# Redesigning a minibinder against a Knr4/Smi1-like protein

The target is a Knr4/Smi1-like domain-containing protein from Planctomycetota.

Target sequence: MSFVDRLAKQWNLTDVSPDALVTADAIASFENRFALTLPNDVRAFYERFNGLLDMDNDLNRFWPIGELDTVPAIVEPYSGTPDYGGISSRLPHAERYFAFADHSIWVHVYAIRLAEHPDSNTSIVWIADGNTFDILADTFAGFWEMYLTSLDRVLVP

Starting binder: GKLTASEVLDEDGDEEIAQEFADQMKDRMDDYKYIAVTFTVEGGNLTVTVTLDEDDLDDEEKEKEEKKVVLLLASARMLFEQFLQ

Here is the predicted structure of the unmutated complex.
């Protein structure tokens, strides 16, 4: 059973799917905007779950792909509390990290490092403020495996 | 149906500070369809209200949604306490 099928079961979404043409267009738009090709595991996720929930049961919101943007563009300028200022200078390769989720209304965020080629190294980071971040996983599928089997490590790494 | 709960986050506090926080949080909630977290300022009192609009919940689903409401109230308090620092 793929991690996508396991998430659908956990989220009680086995009978719910986004429109395939709408999601394909959204994914292509993201890839064109940022001049990259998504890894297969990332693509599989957004083909299945593009904005189907406001929150999971643990207050995580996983954003539709059209809302993703780089850490310098959307996280560092985030107005208010927590203060994410300075994160772009402290997180190595911050300009290649794309925020894709928040916990408890931006108490912390998750971002994935994406490069032009899908075979390039990925990394999933947890960011709690401008000074505090931690690497959770090396691949998107690895992050979801941790989410499915060890959620406490995802929420408080 | 709707699940609604409220909590007083501050009493006799600084009204301008509480209003600034409430305005900030209002902007955050634009991304949510079925969840409302509302901050009301009256004098020095700051109150958070959480509403989850979920249909056709069985008993197990209701329990999960009630836990989500409690977690959201706790998160609102933590965010306010951080804002004061």
């Amino acid at each position: 059973m793929s991690f996508v099928d396991r998430l659908a079961k956990q989220w009680n979404l086995t009978d719910v799917s986004p429109d395939a043409l709408v999601t394909a267009d959204a994914i292509a738009s993201f890839e064109n905007r940022f001049a990259l090709t998504l890894p297969n595991d990332v693509r599989a996720f957004y083909e299945r779950f593009n904005g189907l929930l406001d929150m999971d049961n643990d207050l995580n919101r996983f954003w539709p792909i059209g809302e993703l943007d780089t850490v310098p563009a959307i996280v560092e300028p985030y107005s208010g509390t927590p203060d994410y200022g300075g994160i772009s200078s402290r997180l190595p390769h911050a300009e290649r990290y794309f925020a894709f989720a928040d916990h408890s209304i931006w108490v912390h965020v998750y971002a994935i490092r994406l490069a032009e080629h899908p075979d390039s190294n990925t990394s999933i980071v947890w960011i709690a403020d401008g000074n505090t971040f931690d690497i959770l996983a090396d691949t998107f599928a690895g992050f979801w495996e941790m989410y499915l089997t060890s959620l406490d490590r995802v929420l408080v790494p | 149906g709707k699940l609604t709960a409220s909590e007083v986050l501050d009493e006799d506090g600084d009204e301008e500070i509480a209003q600034e926080f409430a305005d900030q949080m209002k902007d955050r909630m634009d991304d949510y369809k079925y969840i409302a977290v509302t901050f009301t300022v009256e004098g020095g009192n700051l109150t958070v209200t959480v509403t989850l609009d979920e249909d056709d919940l069985d008993d197990e689903e209701k329990e999960k949604e009630e836990k989500k409401v409690v977690l959201l109230l706790a998160s609102a308090r933590m965010l306010f306490e951080q804002f004061l620092q």

All structures and binding outcomes here are computed predictions, not laboratory measurements.

## The binder's second helix

What would you expect from changing K64→R and K68→G in the starting binder?

Result: Expect much weaker predicted binding. In the parent, the design each mutant is compared with, K64 rests against target N57 and K68 against target L59. The mutant has no reliable docked structure. Glycine removes a packing side chain and tends to destabilize helices, but its effect cannot be separated from the arginine's.

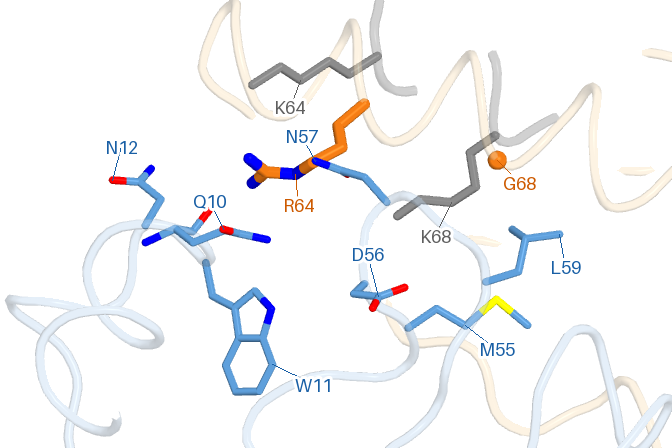
K64→R and K68→G are overlaid on the parent's pose near target N57 and L59, with old side chains gray, new ones orange and target residues blue. Here and below, any dashes link polar atoms that lie close in one sampled model; the description keeps to bonds found in a majority of the models.

Is S75→V a gain-of-binding change?

Result: Yes, it gains predicted binding. The helix 2 serine hydrogen-bonds to target S104, whereas valine packs against it. Nonpolar contact seems to suit this spot better, even though binder V37 loses touch with target I105 and binder L79 with target V107. This mutant becomes the parent.

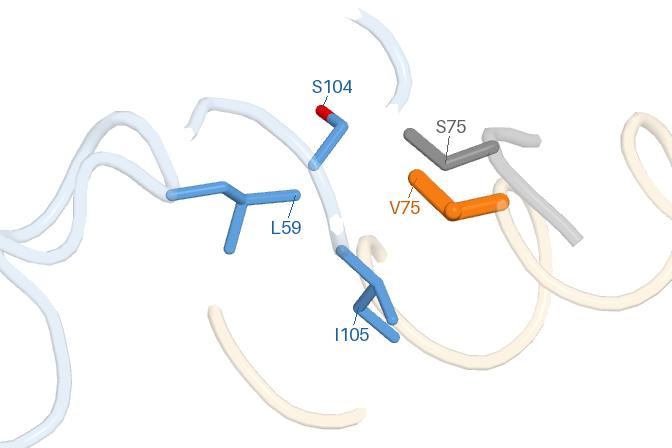
S75→V is shown with target L59, S104 and I105.

## The loop after the first helix

How does predicted affinity respond to M29→F?

Result: It falls sharply. The binder's flexible methionine lies against target I105, but with phenylalanine the model cannot settle on a complex. Both are hydrophobic, so the rigid ring may fit poorly among this parent's neighboring side chains.

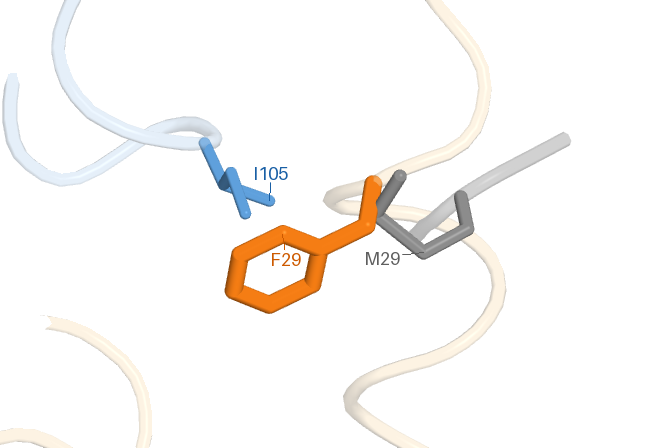
M29→F is overlaid on the parent's pose beside target I105.

Is R28→Q with K68→R a gain, a loss or neutral?

Result: A large predicted loss, with no dependable binding mode. Binder R28 hydrogen-bonds to target Y78 and to the backbone of T81 and I105, a network that the shorter glutamine probably cannot span. Binder K68, in helix 2, bonds to the backbone of target M55 and leans on L59. Either change could be responsible.

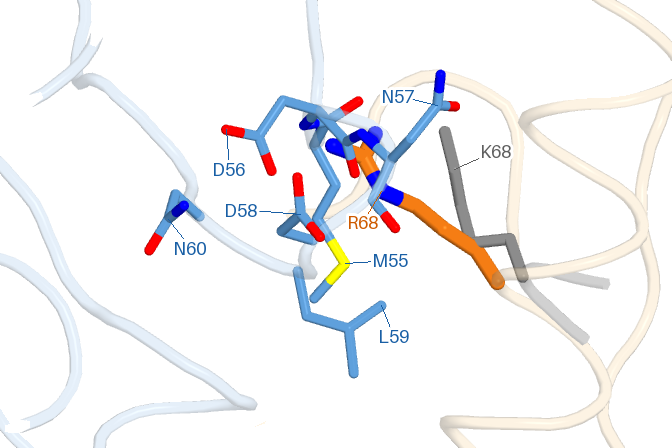
K68→R is overlaid on the parent's pose near target M55, N57 and L59.

What should we expect from M29→Y?

Result: Expect far weaker binding in the model. Methionine's contact with target I105 gives way to an uncertain placement of the whole binder. A second aromatic faring badly suggests that this parent's loop has little room for a ring here.

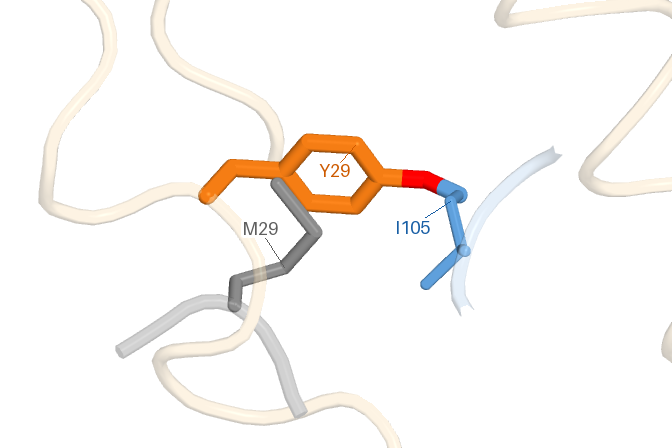
M29→Y is shown beside target I105.

Does the pair D31→Y and Y32→F gain binding?

Result: No, it loses predicted binding heavily, and the docking becomes unreliable. Binder D31 forms a salt bridge with target R61, though it also sits near the like-charged E67. Binder Y32 touches target M55, R61 and I105 and hydrogen-bonds to D102. The pair removes both the charge and the hydroxyl behind those side-chain bonds, and either might matter.

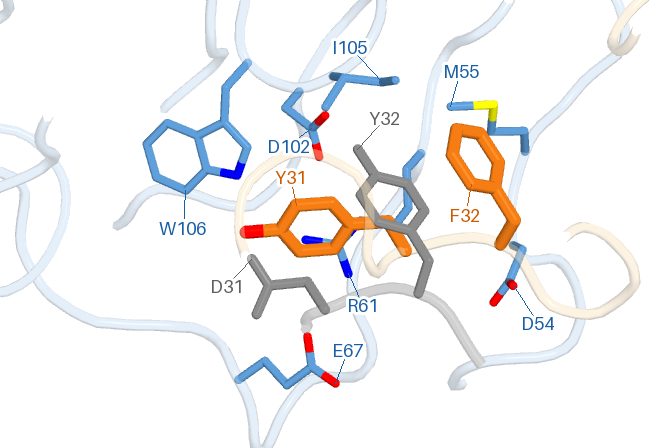
D31→Y and Y32→F are overlaid on the parent's pose near target M55, R61, D102 and I105.

What happens to predicted affinity with R28→F?

Result: It drops steeply, and no convincing complex emerges. Phenylalanine could in principle pack on target Y78 as arginine does, but its ring cannot donate hydrogen bonds to that tyrosine or the nearby target backbone. This single change points to the importance of arginine's polar tip.

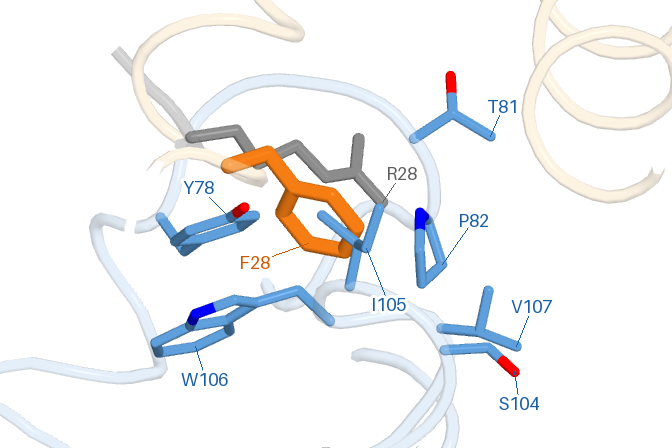
R28→F is overlaid on the parent's pose among target Y78, T81 and I105.

How would you label Y32→H: gain, loss or neutral?

Result: Loss, and a large one in the prediction. The binder no longer docks with any certainty. Histidine is shorter and more polar than tyrosine, so it may neither reach target D102 nor offer a good nonpolar surface to target M55 and I105.

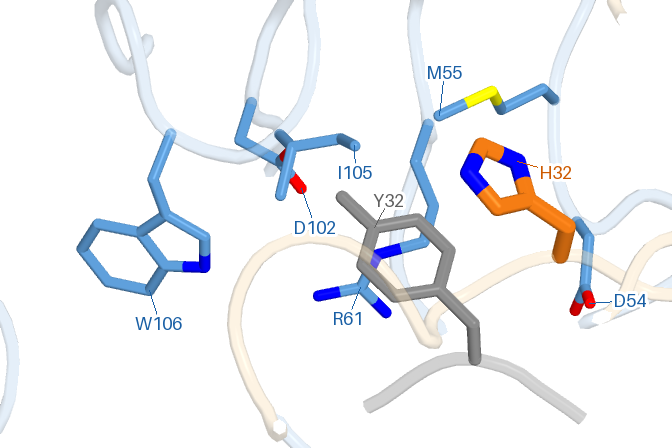
Y32→H is overlaid on the parent's pose near target M55, D102 and I105.

## The hydrophobic surface and its edges

What would you expect from L72→K together with F83→W?

Result: Expect a big drop in predicted binding. In helix 2, L72 nestles against target M55 and L59, while F83 only grazes target T81. The mutant finds no stable placement. Putting a charge against two hydrophobic residues is the likelier cause, although the tryptophan is not tested separately.

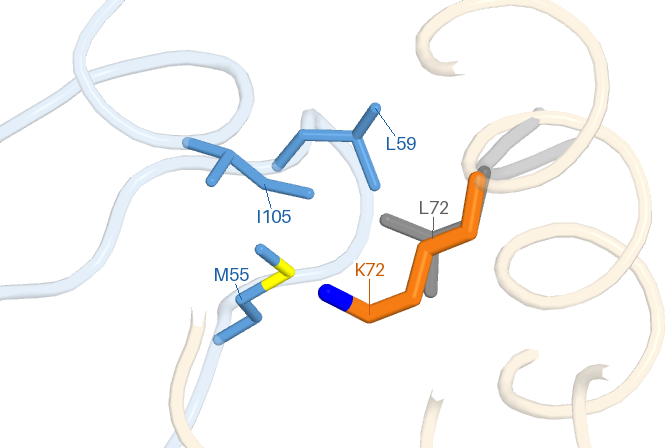
L72→K is overlaid on the parent's pose beside target M55, L59 and I105.

Should Y32→I with K64→D count as a gain?

Result: Yes, predicted binding improves. In the binder's loop, isoleucine keeps tyrosine's contact with target M55 but gives up R61, I105 and the bond to D102. In helix 2, aspartate still touches target N57 and adds a hydrogen bond to it.

The loop's contacts also rearrange. Binder K33 gains a salt bridge with target D54, while the backbone bonds from binder K33 and Y34 to D54 disappear, as does the close approach of binder D31 to target E67. Neither change can take sole credit, and both pass into the new parent.

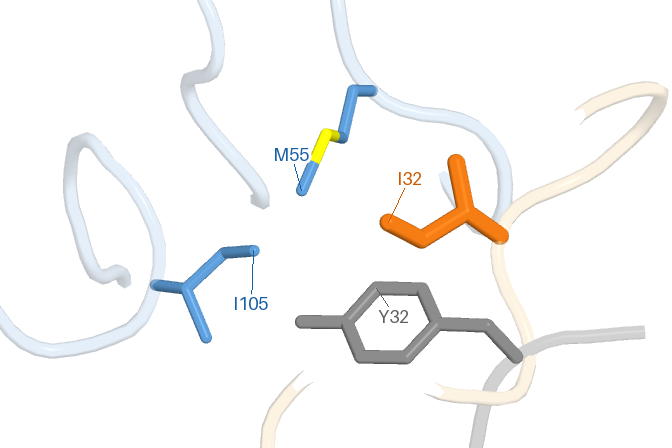
Y32→I is shown near target M55 and I105, with the old binder overlaid on the new pose.

Where does predicted affinity go with V75→Y?

Result: It falls a long way. Valine fits against target S104, whereas the tyrosine mutant yields no trustworthy complex. Since valine improves on serine here, the site probably has space for a small nonpolar group but not a large ring.

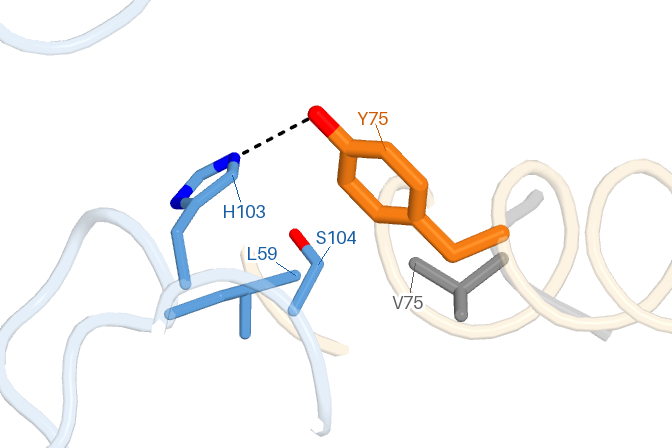
V75→Y is shown with target L59, H103 and S104.

## The loop and its flanking helices

Is Q24→L with R28→K a gain, a loss or neutral?

Result: A predicted loss. Position 24, in the binder's first helix, only brushes the target around G80 with either side chain. Lysine 28 packs on target Y78 and I105 and makes a backbone hydrogen bond with R61, but lacks arginine's bonds to Y78, T81 and I105.

The binder shifts, losing its K33 salt bridge to target D54 and its M78 contact with target V107. Positive charge alone seems insufficient at 28, though the leucine may contribute to the loss.

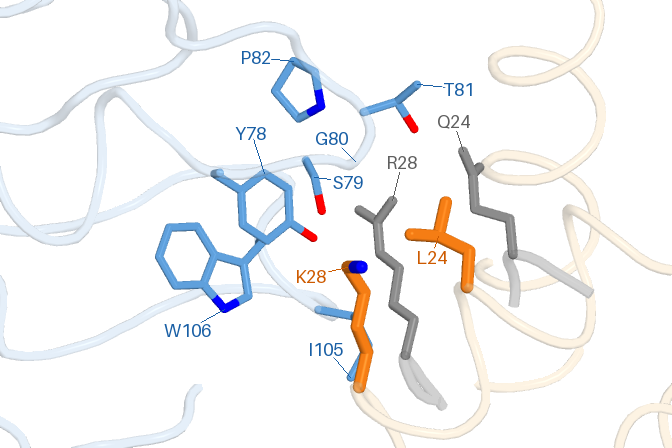
Q24→L and R28→K are shown with target Y78, G80, T81 and I105.

What do you expect from D64→L plus L72→F?

Result: Expect much weaker modelled binding, with the binder's position unresolved. Leucine cannot keep the side-chain hydrogen bond from binder D64 to target N57, and phenylalanine may be too bulky where binder L72 meets target L59. The two effects cannot be told apart.

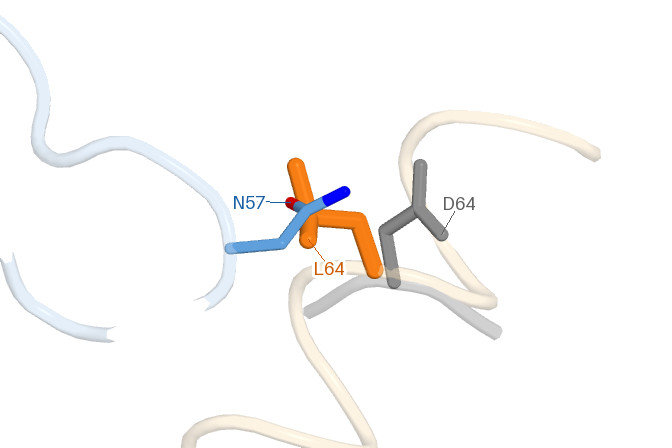
D64→L is overlaid on the parent's pose beside target N57.

Is M29→F a gain on the parent that now carries I32 and D64?

Result: Yes, it gains predicted binding. Phenylalanine packs on target I105 just as methionine does, and binder Q24 now rests on target G80 and hydrogen-bonds to T81.

The same change fares badly alongside Y32 and K64, so context decides its effect. Plausibly the smaller residue at nearby position 32 makes room for the ring, though a role for D64 is not excluded. F29 is carried forward.

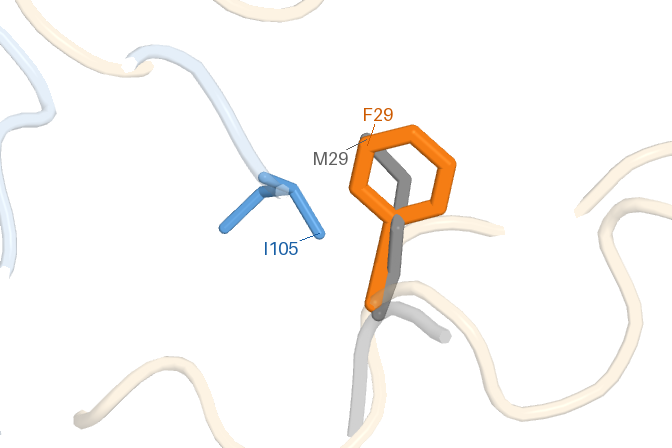
M29→F is shown beside target I105.

How does predicted affinity respond to T4→I with F29→L?

Result: It falls sharply. Position 4, in the binder's first strand, makes no lasting target contact either way. Leucine 29 still touches target I105, but binder R28 loses its bond to the I105 backbone, binder I32 loses contact with I105, and binder Q24 loses a bond to target T81.

New contacts appear, from binder Q24, M25 and R28 to target S79, I105 and R61 respectively, yet evidently do not compensate. The ring may hold the loop in a better arrangement, although T4→I could also disturb the fold.

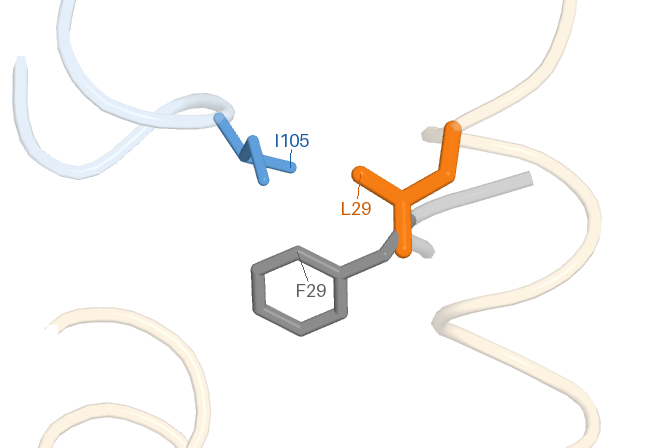
F29→L is shown beside target I105.

Would you label R28→W a gain, a loss or neutral?

Result: A heavy predicted loss, with no credible docked structure. Tryptophan has one hydrogen-bond donor on a rigid ring, probably a poor substitute for an arginine that reaches target Y78 and the backbone of T81 and I105 at once.

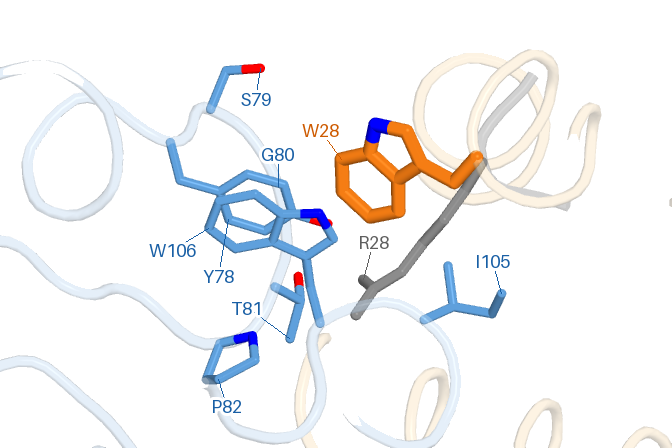
R28→W is shown with target Y78, T81 and I105.

## The whole interface

The best design carries M29→F, Y32→I, K64→D and S75→V. It is predicted to bind far better than the starting binder, and its interface is modelled with confidence.

Final binder: GKLTASEVLDEDGDEEIAQEFADQMKDRFDDIKYIAVTFTVEGGNLTVTVTLDEDDLDDEEKEDEEKKVVLLLAVARMLFEQFLQ

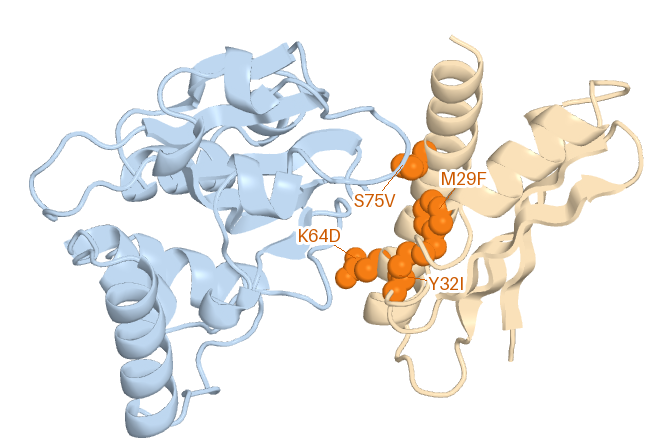
The final complex has the target in pale blue, the binder in pale orange and the changed side chains as orange spheres.

The predictions favor arginine at binder position 28, bonding to target Y78 and the backbone of T81 and I105. Every mutant replacing it fares worse. Beside it, target I105 is best served by phenylalanine at 29 together with isoleucine at 32, while rings at 29 do poorly in the parent with Y32.

Along helix 2, the favored surface is largely nonpolar: L71 and L72 on target L59, a compact valine at 75 on target S104, and M78 and L79 on target V107. K68 lies across target M55, N57 and L59. Polar partners complete the interface, with binder Q24 bonding to target T81, K33 to D54, D64 to N57 and K67 to D58. Several of these positions are never varied alone, so their individual importance is less certain.

The predictions argue against aromatics at 28, histidine at 32 and tyrosine at 75. More tentatively, since the evidence comes from paired changes, they discourage replacing K68, putting charge or extra bulk at 72, and swapping F29 for leucine.